The starting design is an antibody Fv that sits against an acidic surface of the acyl carrier protein from Coprococcus catus. All structures and effects described here are computed, not measured.

Target sequence: MTRDQVKDIVFRTFTDVIADDEIEITEDSGIMDDLDMDSIEMQEVFSDLEEEFEVEILDSMLKRMITIGDVIDVMTELQGKAD

Starting design: VH: EVQLQQSGPELVKPGASVKMSCKASGYTYRHPKMHWVKQKPGQGLEWIGYIDPYQGDSKYNEKFKGKATLTSDKSSSTAYMELSSLTSEDSAVYYCARNSDTYYWGQGTLVTVSA VL: DIVMTQSPATLSVTPGDRVSLSCRASQSIRFVVHWYRQKSHESPRLLIKYTFVANSGIPSRFSGSGSGSDFTLSINSVEPEDVGVYYCQNDNVQQDTFGSGTKLEIK

This is the structural model for those sequences.
């Protein structure tokens, strides 16, 4: 998958879980700070990403995931390796 | 910035009830749940439960069912906890707290149960 | 219910020491574990959220790690103001669970 294809899936995943048009979601959005997600929503996003991309997200990868853009980059790397 | 203001200390007799409050400012609709936590002097933190003033639901730690009753008033952004049938084991500081992107704690309400 | 067990119960150290505080879950859980410090007569203060992420304004000497059932708070050079009781919290379910606490003292 290209980065743009991964981006579309990642944005859809966050948008579906947040379900709030007033929350702005961009590649620069901090996933822990800017999206007003609680712990249940956070767990849901990561579970949905693992299911959608058929991968396991490891601890070392979570440390890299500061923004939505970082999530896209990490998922692109994982999807490429799973091929 | 969210702030939680709790009601003042209570000195009460065994067998009585006490009701305390926690008023939120800067409150958001997305994460309205107000959590309550007990801390006996020199001891750890013990989760009591939460109340959601918009959905009207609550959840209790089984240990506190029948002891604590959580209520709320949406119009004043205030959550309440009532403790019934007080004993010396209920003497503690009681915190309210919100759980959102960041956790915010109230300053605590000291309850002292004394004969 | 998931029990969070903290060790050691008390840790006595010298300023400048590197320390690690352990929090063990009774079963495997996801990364939604938070760490607080409570000083005498104060409310708990959030230090680390989601196992790894320092809260805003937290000194860089604090870090978190772990997965599954084993979680660690590290202080790479203890300072006198770090005295207090440290609590981990499991926030993976709607019923929050706190660890028993680790008291950090200066010798």
């Amino acid at each position: 998958m290209t980065r743009d294809q991964v981006k579309d899936i990642v944005f859809r995943t966050f948008t579906d879980v947040i379900a709030d048009d007033e929350i702005e979601i961009t590649e620069d959005s901090g996933i822990m700070d800017d999206l007003d997600m609680d712990s249940i929503e956070m767990q849901e996003v990561f579970s949905d990403l693992e299911e959608e991309f058929e991968v396991e997200i490891l601890d070392s990868m979570l440390k890299r995931m500061i923004t939505i853009g970082d999530v896209i980059d990490v998922m692109t790397e994982l999807q490429g390796k799973a091929d | 910035e969210v702030q939680l203001q709790q009601s003042g200390p209570e000195l009460v007799k065994p067998g009585a009830s006490v009701k305390m409050s926690c008023k939120a400012s800067g409150y958001t609709y997305r994460h309205p749940k107000m959590h309550w936590v007990k801390q006996k002097p020199g001891q750890g933190l013990e989760w009591i439960g939460y109340i959601d003033p918009y959905q009207g639901d609550s959840k209790y730690n089984e240990k506190f069912k029948g002891k604590a009753t959580l209520t709320s008033d949406k119009s004043s952004s205030t959550a309440y906890m009532e403790l019934s049938s007080l004993t010396s084991e209920d003497s503690a500081v009681y915190y309210c707290a919100r759980n959102s992107d960041t956790y915010y704690w109230g300053q605590g309400t000291l309850v002292t149960v004394s004969a | 219910d998931i029990v969070m067990t903290q060790s050691p119960a008390t840790l006595s150290v010298t300023p400048g020491d590197r320390v690690s505080l352990s929090c063990r879950a009774s079963q495997s859980i996801r990364f939604v574990v938070h760490w607080y410090r409570q000083k005498s007569h104060e409310s708990p203060r959030l230090l680390i959220k989601y196992t790894f992420v320092a809260n805003s304004g937290i000194p860089s000497r604090f870090s978190g790690s772990g997965s599954g059932s084993d979680f660690t708070l590290s202080i790479n050079s203890v300072e006198p103001e770090d005295v207090g009781v440290y609590y981990c919290q499991n926030d993976n379910v709607q019923q929050d669970t706190f660890g028993s606490g680790t008291k950090l003292e200066i010798k």

Numbering is sequential along each chain. Binder residues carry the prefix VH or VL, and unprefixed residues belong to the target. In CDR-H1, VH R30 forms salt bridges with D20, D36 and E41, while VH H31 lies along the loop from D36 to D38. VL F31, VL Y50, VL F52 and VL V53 cover a more hydrophobic patch that includes M32, M42, F46 and L62.

The first variant is VH S100G + VL Y50N. The serine only grazes D36 and M37, whereas the tyrosine rests against M32, S39 and M42. The variant ranks far worse, and no reliable complex is predicted. Losing aromatic cover over the methionines is a plausible cause, though glycine may also loosen CDR-H3.

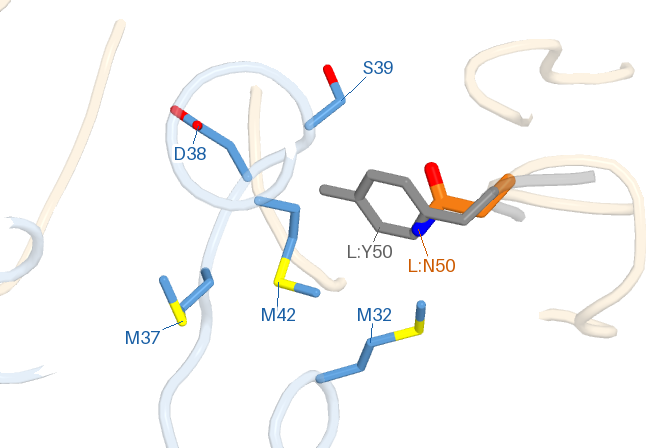
VL Y50N beside target M32, S39 and M42, with the old side chain gray, the new one orange and target residues blue. Here and below, any dashes link polar atoms that lie close in one sampled model; the discussion ignores those that don't recur across predictions.

VH R30Y + VL Y50L replaces the same tyrosine and the arginine paired with D20, D36 and E41. Computed binding falls sharply, leaving the pose uncertain. Three salt bridges depend on that arginine's charge, and leucine may be a poor substitute for a flat ring.

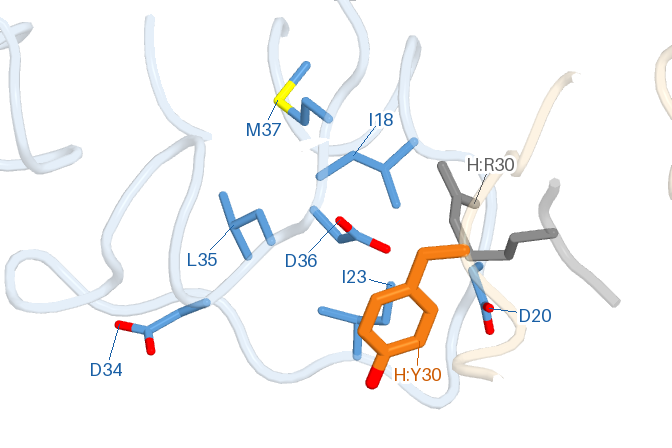
VH R30Y near target I18, D20 and D36.

VL F31L + VL V32I alters CDR-L1, where phenylalanine touches M42, F46 and L62 and valine touches Q43. This pair comes out behind in the prediction. Isoleucine keeps Q43, but leucine meets D59 and L62, and VH R30 loses its bridge to D36. Reduced hydrophobic coverage may contribute.

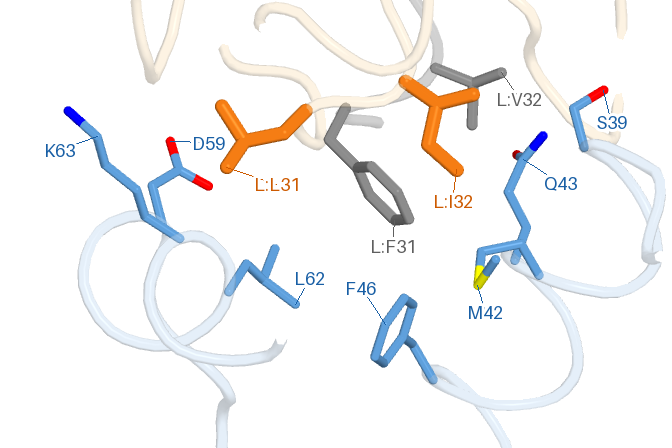
VL F31L + VL V32I with target Q43, F46 and L62.

VH H31D + VL V32L + VL Y50N + VL D91L changes residues contacting, respectively, the D36 loop, Q43, the M32/M42 patch and S39. It ranks much worse and cannot be placed reliably. Aspartate beside D36 and D38 probably causes repulsion, but the four effects cannot be separated.

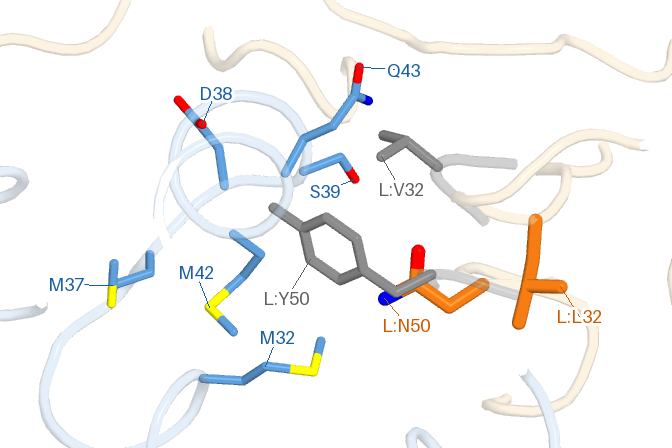
VL Y50N + VL V32L near target M32, M42 and Q43.

In VH H31R + VH K33R, the original histidine hydrogen-bonds to the D36 backbone and the lysine has no stable contact. Computed binding goes up, and this becomes the working design. VH R31 bridges to D20 and E41 and bonds to the backbone of I18, L35 and D36, partly taking over from VH R30. VH R33 pairs with D38 and lies against I40, while VH R98 gains a bridge to D36. Arginine's reach and multiple hydrogen-bond donors likely suit these clustered carboxylates and carbonyls.

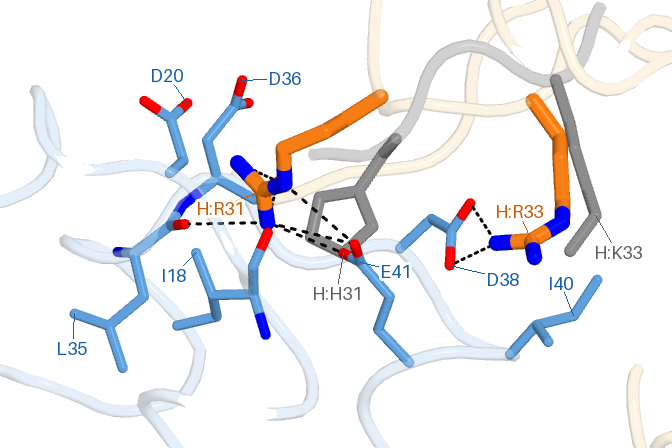
VH H31R + VH K33R with target D20, D38 and E41, the old binder superimposed on the new pose.

VH P32Y + VH D101S replaces a proline that brushes D36 and D38 and an aspartate that hydrogen-bonds to the backbone from L35 to M37. The pair is expected to hurt badly. Tyrosine bonds to D36, but serine holds only M37, and VH R30 loses its D20 bridge. The aspartate's bonds may outweigh its repulsion from nearby D36, or proline may keep CDR-H1 in shape.

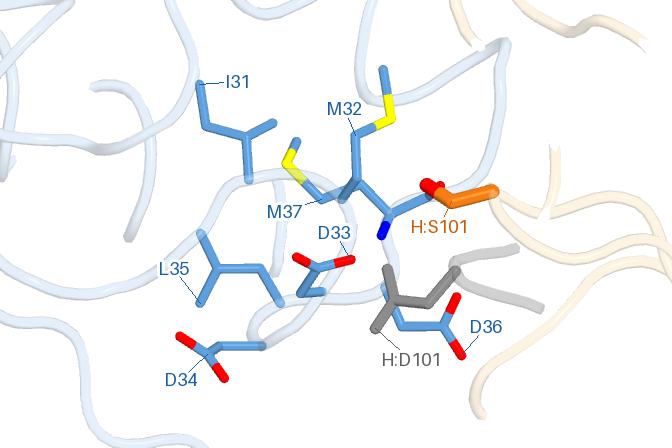
VH D101S beside target L35, D36 and M37.

VH Y54K + VL R30S exchanges a tyrosine without a lasting contact and an arginine that engages E50, D59 and the I57 backbone. The ranking is essentially unchanged, and neither mutation is kept. Lysine and serine only skim I18 and Q43, respectively. The lost salt bridges seem dispensable, unless the added lysine compensates.

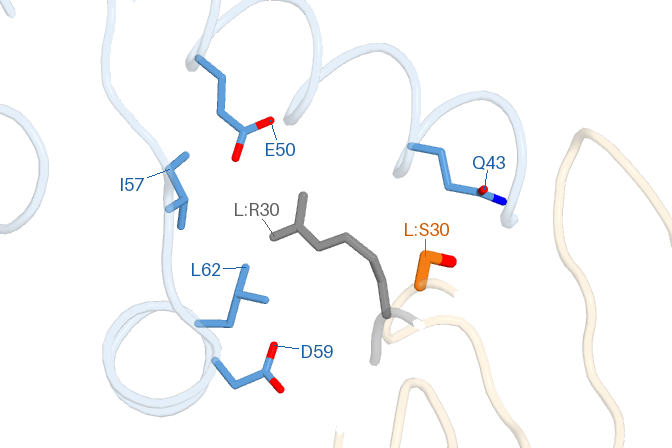
VL R30S near target E50, I57 and D59.

VL D91I + VL D96F removes two CDR-L3 aspartates, the first bonded to S39 and, through its backbone, Q43, the second without a regular partner. A weaker binder is expected. The new side chains lean on S39 and I40, but the hydrogen bond to S39 disappears, along with several made by VH. Nonpolar contact apparently does not repay these losses.

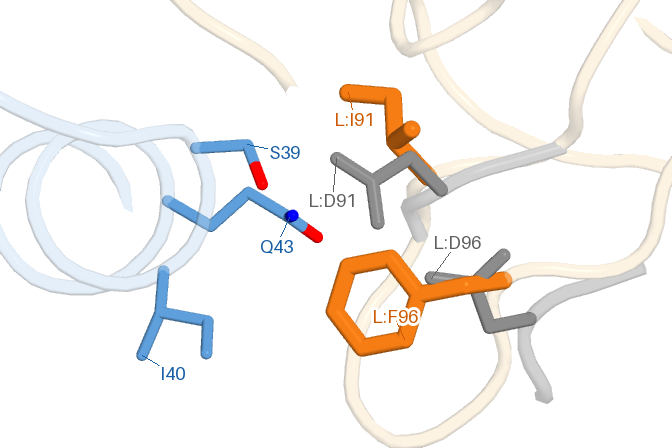
VL D91I + VL D96F with target S39, I40 and Q43.

VH R31M + VH P32Y + VH R33F + VL R30W replaces the arginines facing D20, E41 and D38, the proline between them, and the arginine facing E50 and D59. It falls far behind in the prediction, with no dependable pose. Bulky neutral residues probably leave the acidic surface without charge partners.

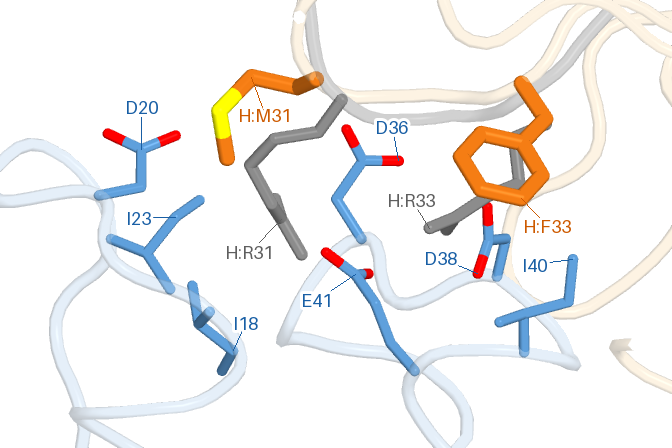
VH R31M + VH R33F near target D20, D38 and E41, the variant superimposed on the earlier pose.

VH T102K + VL N92Y changes a threonine with no persistent contact and an asparagine that just reaches Q43. Computed binding goes down. The new residues only graze D33 and Q43, VL Q94 replaces VL V93 against I40, and VL R30 loses its D59 bridge. These shifts offer no clear explanation.

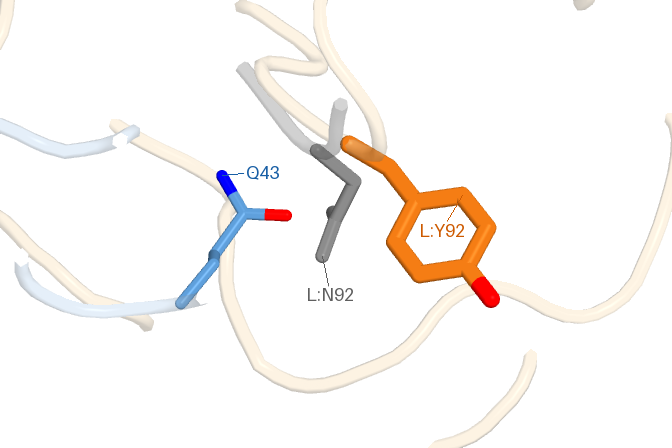
VL N92Y beside target Q43.

VL F31G + VL V53G removes one side chain covering F46 and L62 and another covering M32. The variant ranks far worse. These positions are left with only a backbone hydrogen bond from VL G31 to D59. Lost hydrophobic burial and more flexible loops are likely reasons.

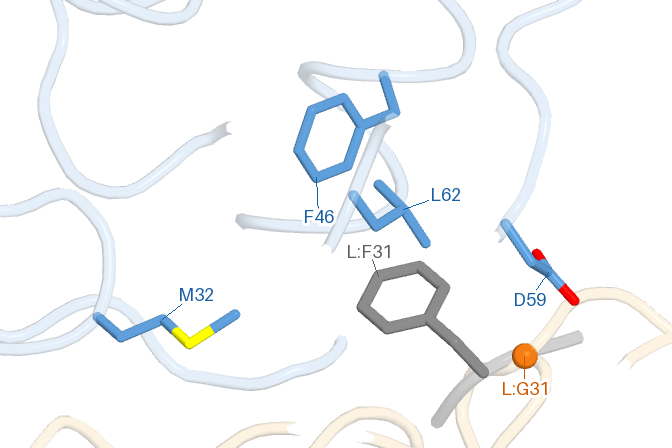
VL F31G near target F46, D59 and L62.

VH R30T + VH R33Y + VH D101S + VL R30S replaces arginines paired with D20, D38, E50 and D59, plus the aspartate bound to the target's backbone. A much weaker binder is predicted. Threonine loses contact, tyrosine lies against D38 and I40 without a salt bridge, VH S101 bonds only to D36, and VL S30 skims Q43. VH R31 also loses its D20 bridge, suggesting broad erosion of the polar network.

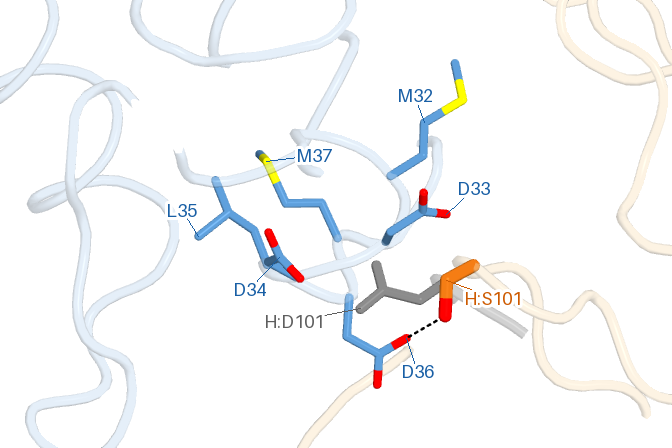
VH D101S along the target loop from M32 to M37.

VL F31I + VL V32Y + VL F52W + VL N92Y changes the phenylalanines on F46, L62 and K63 and two residues beside Q43. It comes out ahead in the prediction, and all four mutations enter the working design. VL I31 meets D59 and L62, VL Y32 meets Q43, VL W52 rests on K63, and VL Y92 remains marginal. VL Y50 gains a bond to the S39 backbone, while VL R30 loses E50. Larger aromatics may improve the overall fit, but no single mutation can be credited.

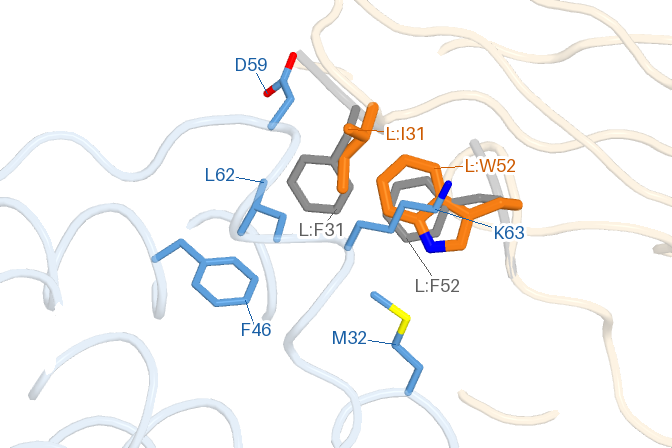
VL F31I + VL F52W with target D59, L62 and K63.

VL R30F + VL D91Y replaces the arginine now holding I57 and D59 and the aspartate bonded to S39 and Q43. Computed binding drops steeply, and the pose is unresolved. Since serine was tolerated at VL position 30 earlier, added bulk or loss of the aspartate seems a likelier cause than loss of the arginine.

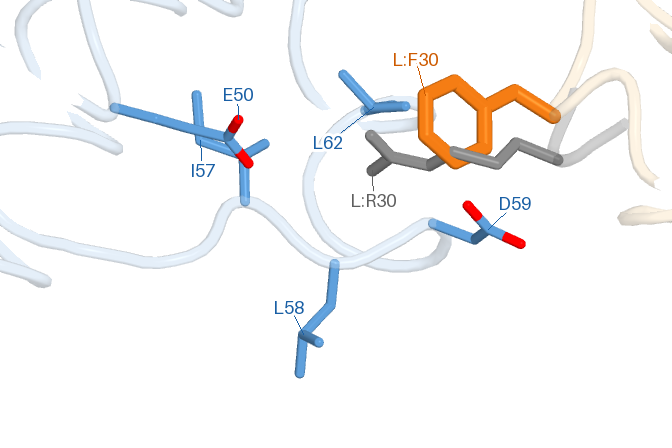
VL R30F near target E50, I57 and D59.

VH R31K + VL Y50H + VL V53I + VL Y92Q alters the arginine bridging D20 and E41, two residues over M32, and a tyrosine grazing Q43. It ranks far below the working design. Lysine keeps E41 and bonds to the I18 backbone but loses D20, L35 and D36. Histidine keeps M32 and M42 but loses S39, while the other two positions retain their contacts. Positive charge alone may be insufficient at VH position 31, although the tyrosine loss could matter as much.

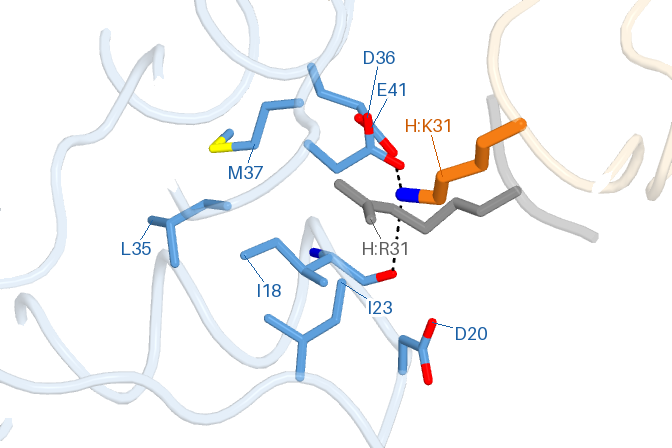
VH R31K among target I18, D20, D36 and E41.

The best design overall is VH H31R + VH K33R + VL F31I + VL V32Y + VL F52W + VL N92Y. It ranks far better than the start and has a confidently predicted interface.

Final design: VH: EVQLQQSGPELVKPGASVKMSCKASGYTYRRPRMHWVKQKPGQGLEWIGYIDPYQGDSKYNEKFKGKATLTSDKSSSTAYMELSSLTSEDSAVYYCARNSDTYYWGQGTLVTVSA VL: DIVMTQSPATLSVTPGDRVSLSCRASQSIRIYVHWYRQKSHESPRLLIKYTWVANSGIPSRFSGSGSGSDFTLSINSVEPEDVGVYYCQNDYVQQDTFGSGTKLEIK

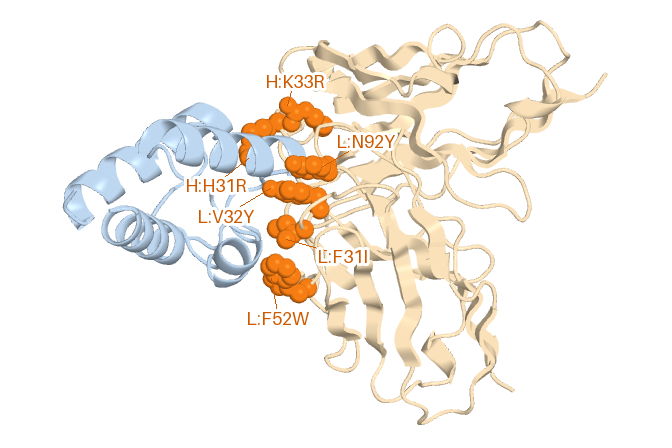
The final complex, with the target pale blue, the binder pale orange and side chains that differ from the start as orange spheres.

Against this target, the predictions favor arginines at VH positions 31 and 33, reaching D20, E41, D38 and nearby backbone, with support from VH R30 and VH R98. They also favor keeping VH D101 and VL D91, whose hydrogen bonds appear useful despite the target's negative charge. Over M32, M42 and L62, they favor VL Y50 flanked by hydrophobic side chains at VL positions 31 and 53, with aromatics at VL positions 32 and 52 against Q43 and K63. They disfavor combinations that neutralize the CDR-H1 arginines, put an acid at VH position 31, replace VL Y50, trim hydrophobic contacts to glycine, or make VL position 91 bulky and nonpolar. Because every variant carries several mutations, each single-position preference remains an inference.